Shaping a nanobody against a Schistosoma haematobium phosphatase

The target is a protein-tyrosine-phosphatase, or possibly one domain of it, from the blood fluke Schistosoma haematobium.

Target sequence: MDEIIPGLWLGPMPFAENISVLKRNGIMSILTLDILPLDCNVFKGFNMKFLYLRDEPSQDLLEILEDALSFIDESIKNNSNILVHCAMGVSRSASVVIAYLMRRNHLSYEEAYNIVSTKRSIL

The binder is a nanobody, starting from this sequence: QVQLQESGGGLVQAGGSLRLSCAASGSISSLLYVGWYRQAPGKEREQVAGIFFTGLTRYADSVKGRFTISRDNDTVYLQMNSLKPEDTAVYYCAAATPGGISPRGRPDYWGQGTQVTVSS

In silico complex, binder last:
Amino acid sequence: MDEIIPGLWLGPMPFAENISVLKRNGIMSILTLDILPLDCNVFKGFNMKFLYLRDEPSQDLLEILEDALSFIDESIKNNSNILVHCAMGVSRSASVVIAYLMRRNHLSYEEAYNIVSTKRSIL
Amino acid sequence: QVQLQESGGGLVQAGGSLRLSCAASGSISSLLYVGWYRQAPGKEREQVAGIFFTGLTRYADSVKGRFTISRDNDTVYLQMNSLKPEDTAVYYCAAATPGGISPRGRPDYWGQGTQVTVSS
């Protein structure tokens, strides 16, 4: 997982063995963009949000963006570092982080994409 | 704030083609979504096609394979092929910005519309 801007992390789905790494990086919030939520018993103590999002053209990304961006913004404002992820950890979660940067920093898509692509080790 | 201006509507015979354009006051790459919607007389406004900031496109089932959405820096296009009389409607361009998204993901900004009439 990669820190895109201070406090905002992008990565694949975390497992129980990743909890120590999450806490070590100050991550106390998790946004899950997937067909299934994380197990709340495994990730007890995290501020978690689940938004249902299939990887299909018919899925309306626009329907979930306000909820996603508000959760990211609230986490950052409360000094809680946040992980944004989906099952395989790239296209869907990256799209939400790009949209957040476009809102927060008044960036074009290309500018926000370049920030994310520079910090991500995965194409 | 974004301004949208549609053009390219008109009268065409069934089986014909039209290309609609939606000019945005700024760069399309600064928008989260641009879509084409239509409203026939006595019917509700329906989504026809849309393009997200990622380049992902979507289409209503009634137009798949006949309509194609595309974009350049400041303009979104709807290429309409194999037109049918049931495609007759006012076509609207609409956009969502990063600054705010309406409840349920509806676009906040709308053009004034352009009439498309398909004669049999």

The site combines a largely hydrophobic helical surface, including the target's Leu62, Ala99, Met102 and Tyr109, with loops at Pro57 to Asp60 and His106 to Ser108. Numbering is sequential along each chain, without an antibody scheme. All structures and binding changes here are computed, and none is measured in the lab. The starting design is the initial running best.

Is Gly105 to His an improvement, given that this CDR3 glycine only grazes the target's Leu62 and Glu63? No, it is a predicted step backward. Histidine finds no lasting contact with the target. The loop may need glycine's flexibility, or lack room for a ring.

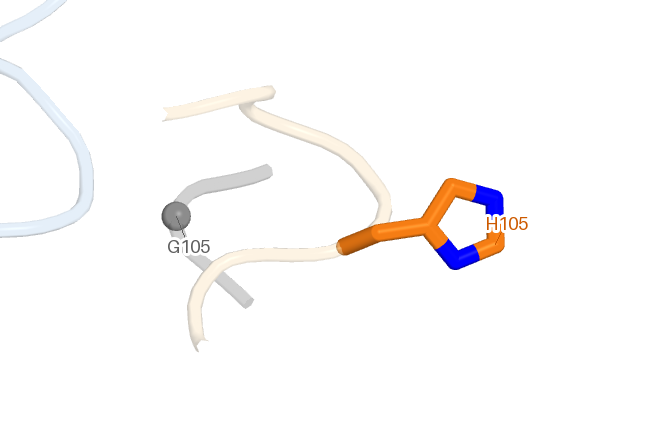
Gly105 to His, with the old binder overlaid on the new pose and no target residue in range; close-ups show old side chains gray, new ones orange and target residues blue. Dashes in these pictures mark polar contacts in a single prediction; the discussion ignores those that don't recur across predictions.

Does Arg106 to Tyr help, hurt or do nothing, at a CDR3 position with no consistent target contact? It is predicted to hurt. The variant cannot be placed reliably on the target, a result the contacts do not explain.

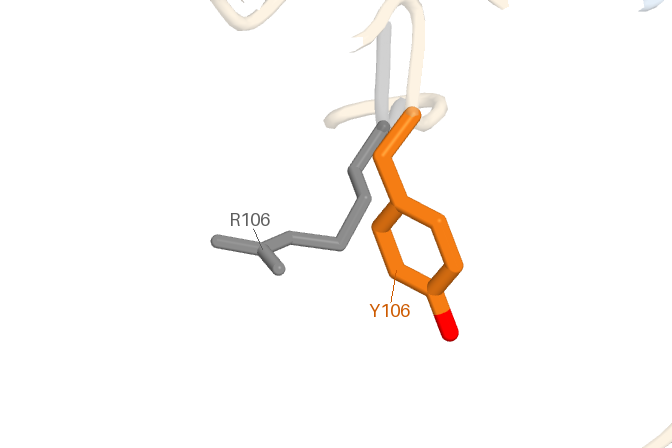
Arg106 to Tyr, with no target residue near enough to draw.

How does Ile101 to Pro compare with the running best, where this CDR3 isoleucine rests against the target's Leu65 and Glu66? It probably underperforms by a wide margin, and no dependable binding arrangement emerges. Proline shortens the hydrophobic reach and constrains the backbone, either of which could unseat the loop.

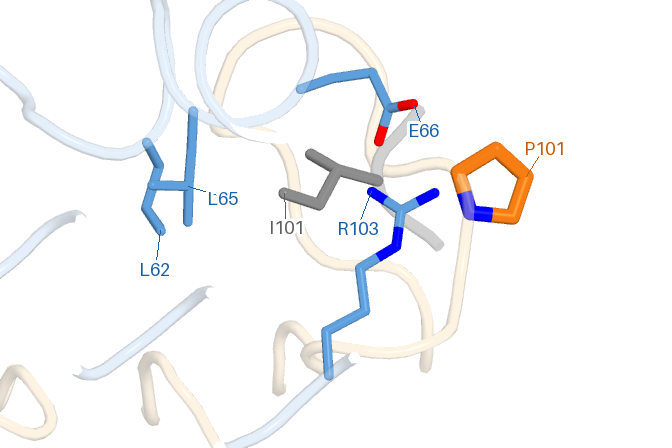
Ile101 to Pro beside the target's Leu62, Leu65, Glu66 and Arg103.

In CDR2, Phe53 nestles among the target's Leu61, Ser95, Ile98, Ala99 and Tyr109. Is it true that Phe53 to Ser would cost binding? True, a large loss is predicted, and the variant's position becomes uncertain. A small polar serine presumably leaves this mostly nonpolar pocket unfilled.

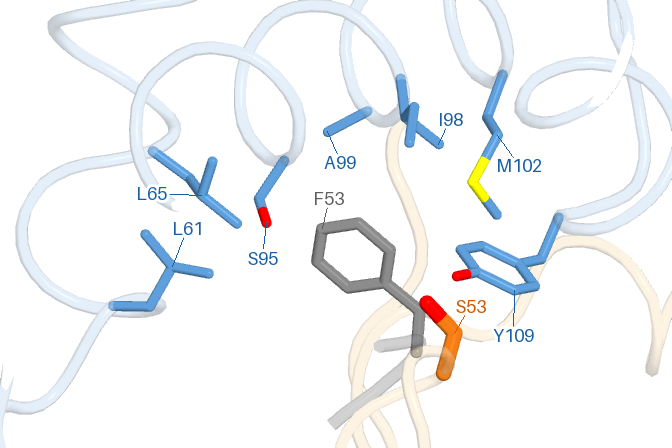
Phe53 to Ser, overlaid on the earlier pose, among the target's Leu61, Ile98, Ala99 and Tyr109.

Does Leu56 to Ile raise, lower or preserve affinity, where CDR2 leans on the target's Pro57? It is predicted to be about neutral and is not kept. Isoleucine meets the same proline, while the binder's Arg58 picks up contact with the target's Gln59. Either hydrophobic shape seems to serve here.

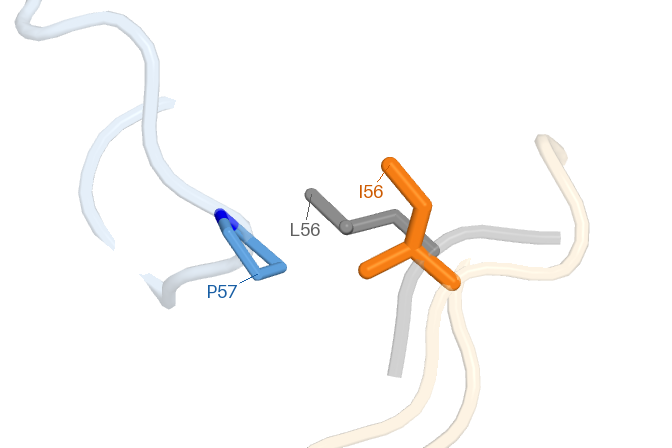
Leu56 to Ile beside the target's Pro57.

Is Ser30 to Tyr an improvement, at a CDR1 position that only brushes the target's Met102 and Ser108? Yes, it is a predicted improvement and becomes the running best. Tyrosine lies against the target's Leu107 and Ser108, although the binder's Ile101 loses touch with the target's Glu66. The larger side chain probably covers loop surface that serine cannot reach.

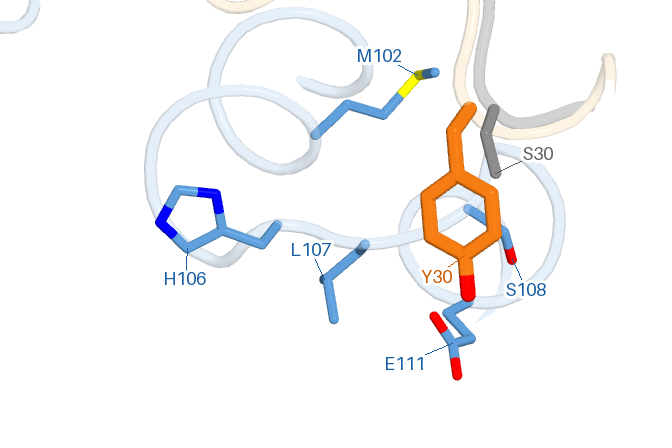
Ser30 to Tyr near the target's Met102, Leu107 and Ser108.

With that tyrosine against the target's Leu107 and Ser108, does Tyr30 to Phe help, hurt or do nothing? It is predicted to hurt badly, leaving no trustworthy model of the complex. Only the hydroxyl is removed, so a polar tip appears to matter, though no hydrogen bond from it is identified.

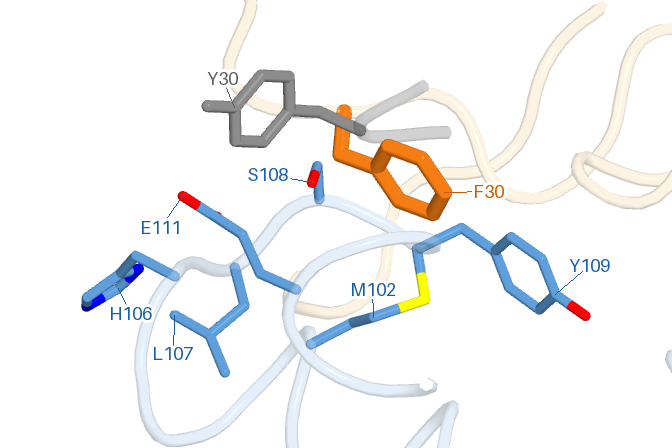
Tyr30 to Phe, overlaid on the earlier pose, near the target's Leu107, Ser108 and Glu111.

How does Arg58 to Ile compare with the running best, where this CDR2 arginine forms a salt bridge with the target's Asp60? It probably underperforms. Isoleucine only skims the target's Ser58, and the binder's Ile101 loses contact with the target's Leu65. The likely cost is the charge pairing, which a hydrocarbon side chain cannot supply.

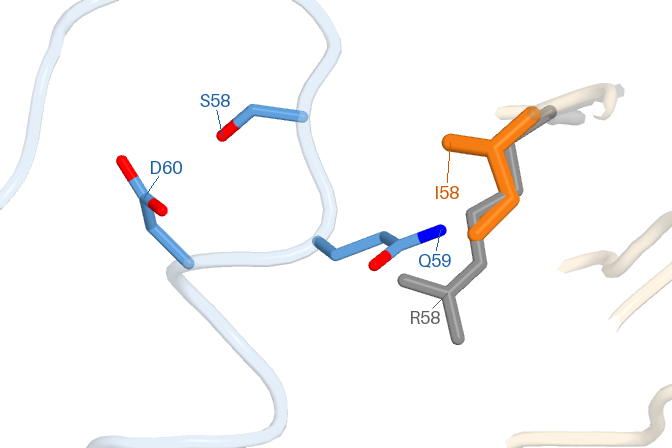
Arg58 to Ile beside the target's Ser58, Gln59 and Asp60.

Thr54 in CDR2 makes glancing contact with the target's Ser95 and Tyr109. Is it true that Thr54 to Gly would cost binding? False, binding is predicted to improve, and glycine joins Tyr30 in the running best. Glycine only brushes the target's Tyr109, but the binder's Arg58 now meets the target's Ser58, and Ile101 regains the target's Glu66. Less bulk or a freer backbone may let the binder settle more closely.

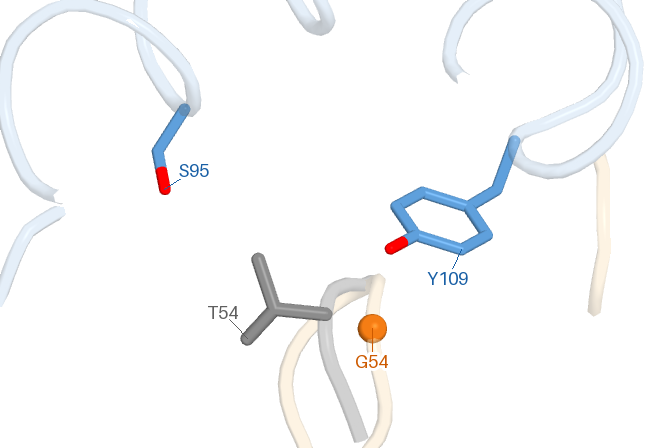
Thr54 to Gly near the target's Ser95 and Tyr109.

Does Tyr33 to Phe raise, lower or preserve affinity, where this CDR1 ring presses on the target's Leu62? Predicted affinity is about the same, so tyrosine stays. Phenylalanine keeps the leucine contact, suggesting that the ring does the work and this hydroxyl, unlike that of Tyr30, is dispensable.

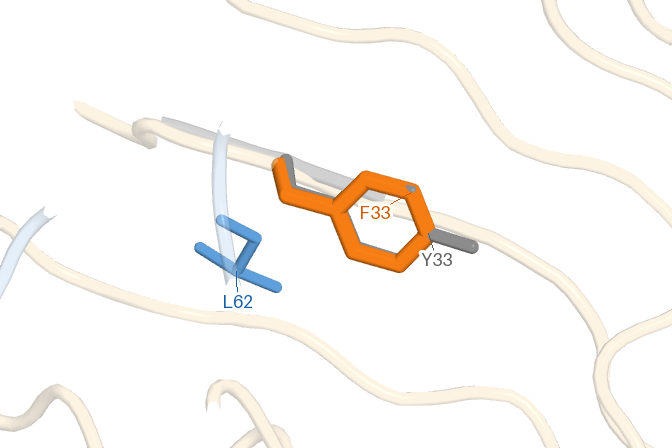
Tyr33 to Phe beside the target's Leu62.

Ser29 in CDR1 makes a backbone-to-backbone hydrogen bond with the target's Tyr109 and also hydrogen-bonds to its Glu110. Is Ser29 to Asp an improvement? No, it is a large predicted step backward, with no reliable placement on the target. Aspartate is bulkier and would bring a negative charge up to the glutamate, which plausibly disrupts this close pairing.

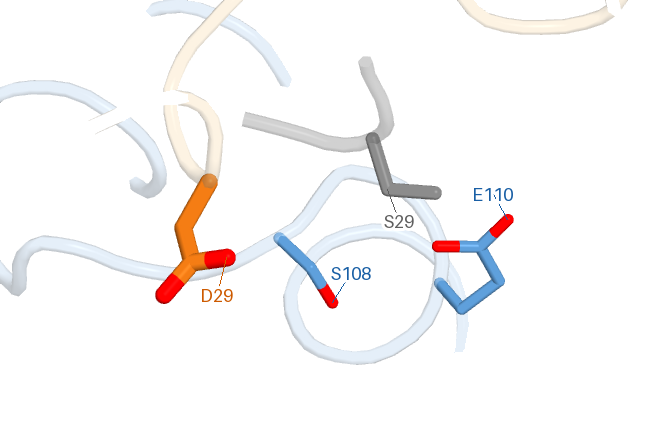
Ser29 to Asp, overlaid on the earlier pose, near the target's Ser108 and Glu110.

Does Phe53 to Tyr help, hurt or do nothing, in the pocket lined by the target's Leu61, Ser95, Ile98, Ala99 and Tyr109? It is predicted to hurt severely, and the binding geometry is left unresolved. The added hydroxyl may crowd the pocket or be buried without a partner. Taken with the serine result, this suggests that both size and nonpolar character matter.

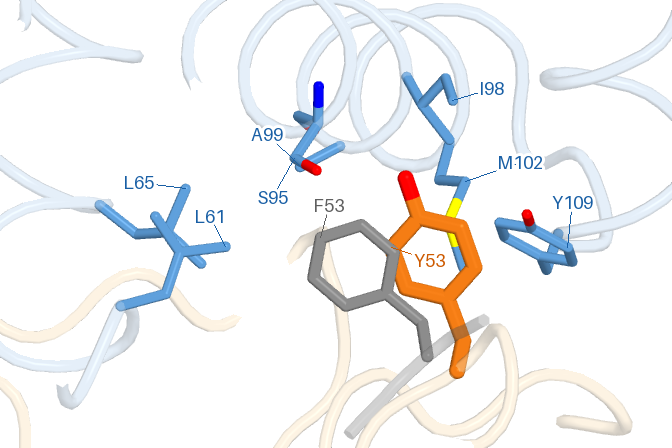
Phe53 to Tyr, overlaid on the earlier pose, among the target's Leu61, Ile98, Ala99 and Tyr109.

How does Tyr30 to His compare with the running best, whose tyrosine covers the target's Leu107 and Ser108? It probably underperforms greatly. Histidine touches the target's Ser108 and hydrogen-bonds to its backbone, but the contact with Leu107 is gone. Since phenylalanine also fares poorly, the position may need tyrosine's combination of a broad ring and a distant polar tip.

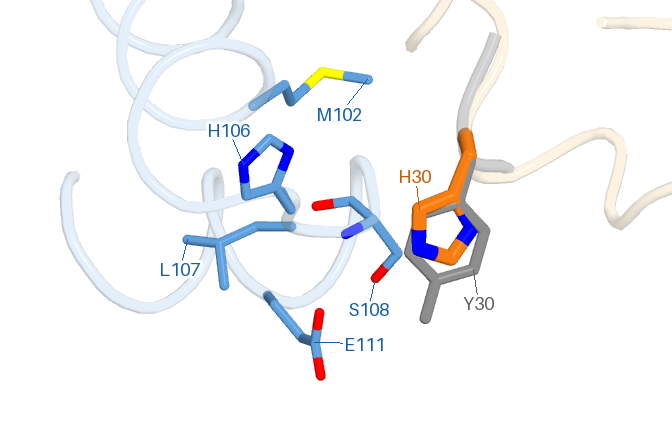
Tyr30 to His near the target's Leu107 and Ser108.

Is it true that Ser29 to Leu would cost binding, at the serine that hydrogen-bonds with the target's Tyr109 and Glu110? True, the predicted loss is large, and no convincing complex is modelled. Leucine is uncharged, so repulsion alone cannot account for both replacements here. Each adds bulk and removes the hydroxyl, which points to a need for a small hydrogen-bond donor.

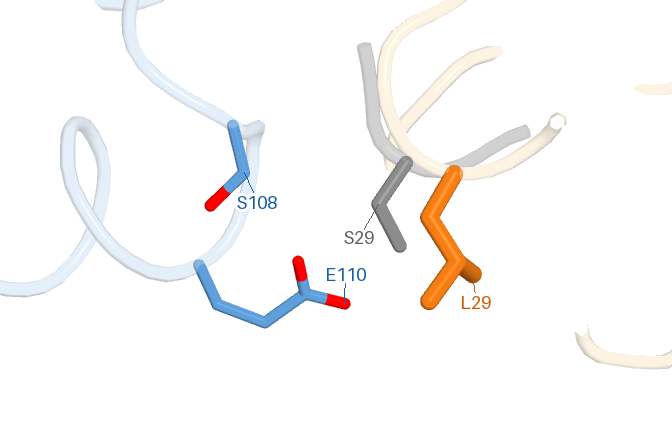
Ser29 to Leu, overlaid on the earlier pose, near the target's Ser108 and Glu110.

Does Arg104 to Asp raise, lower or preserve affinity, at a CDR3 position with no persistent hold on the target? Predicted affinity falls sharply, and the binder's placement becomes doubtful. Direct contacts offer no explanation. Reversing the charge might disturb the loop, or be unwelcome near a site that includes the target's Asp60, Glu63 and Glu66.

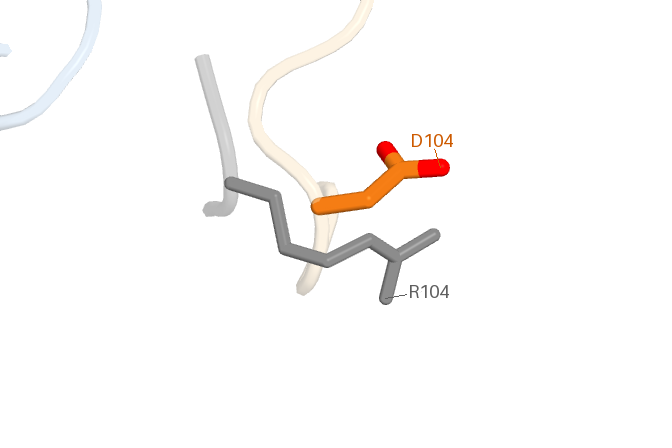
Arg104 to Asp, overlaid on the earlier pose, with no target residue near enough to draw.

Is Phe52 to Pro an improvement, where this CDR2 ring sits against the target's Asp60 and Leu62? No, it is predicted to be a major setback, with no well-defined bound position. Proline removes the aromatic surface and may also distort the backbone that presents the binder's Phe53. This trial cannot separate those effects.

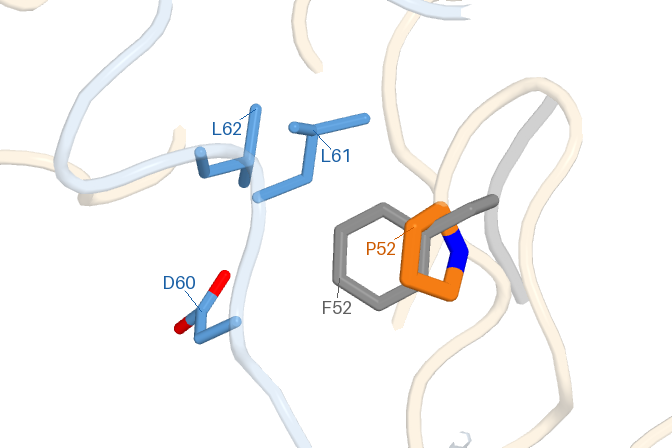
Phe52 to Pro, overlaid on the earlier pose, beside the target's Asp60, Leu61 and Leu62.

Does Leu31 to Ile help, hurt or do nothing, given that this CDR1 leucine scarcely reaches the target's Met102? It is predicted to hurt greatly, and the variant cannot be positioned with confidence. So faint a contact does not explain the drop. Isoleucine branches closer to the backbone and might reshape the loop that carries Ser29 and Tyr30.

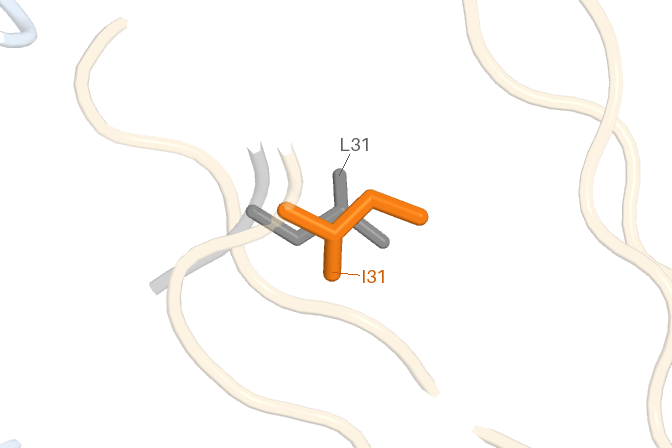
Leu31 to Ile, overlaid on the earlier pose, with no target residue near enough to draw.

How does Tyr30 to Ser compare with the running best, restoring the original residue where tyrosine meets the target's Leu107 and Ser108? It probably underperforms by a long way, and no dependable arrangement is found. Serine presumably cannot span the gap to that loop. This variant differs from the start only by Gly54, so the glycine's benefit may depend on having Tyr30.

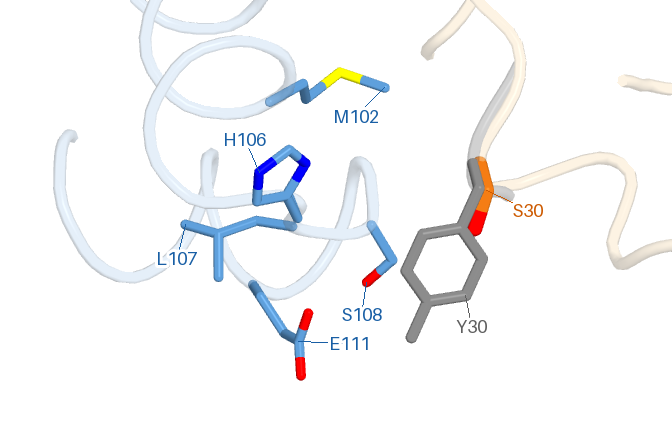
Tyr30 to Ser near the target's Met102, Leu107 and Ser108.

The best design overall carries Ser30 to Tyr and Thr54 to Gly. It is predicted to bind far better than the start, although its modelled interface earns only moderate confidence.

Final sequence: QVQLQESGGGLVQAGGSLRLSCAASGSISYLLYVGWYRQAPGKEREQVAGIFFGGLTRYADSVKGRFTISRDNDTVYLQMNSLKPEDTAVYYCAAATPGGISPRGRPDYWGQGTQVTVSS

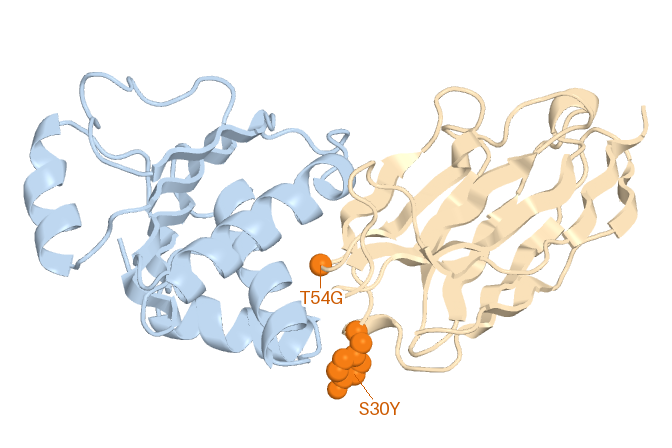
The whole final complex, with the target pale blue, the binder pale orange and side chains that differ from the start as orange spheres.

So what does this target want from a binder? The predictions favor a hydrophobic center, with Phe53 in the pocket formed by the target's Leu61, Ile98, Ala99 and Tyr109, Phe52 and either tyrosine or phenylalanine at position 33 over the target's Leu62, and Ile101 against its Leu65 and Glu66. Leucine or isoleucine at position 56 suits the target's Pro57. The binder's Leu32, Ala96 and Pro98 also contact the helices, but go untested.

Around that center, the predictions favor a small hydrogen-bonding Ser29 at the target's Tyr109 and Glu110, Tyr30 along its Leu107 and Ser108, and a positive Arg58 opposite its Asp60. Glycine is preferred to threonine at position 54, at least alongside Tyr30.

They argue against hydroxyl-bearing side chains at binder position 53, bulk at 29, proline at 52 or 101, and phenylalanine, histidine or serine at 30. They also favor keeping the binder's Leu31, Arg104, Gly105 and Arg106, which hardly touch the target yet lose predicted binding with the replacements tried.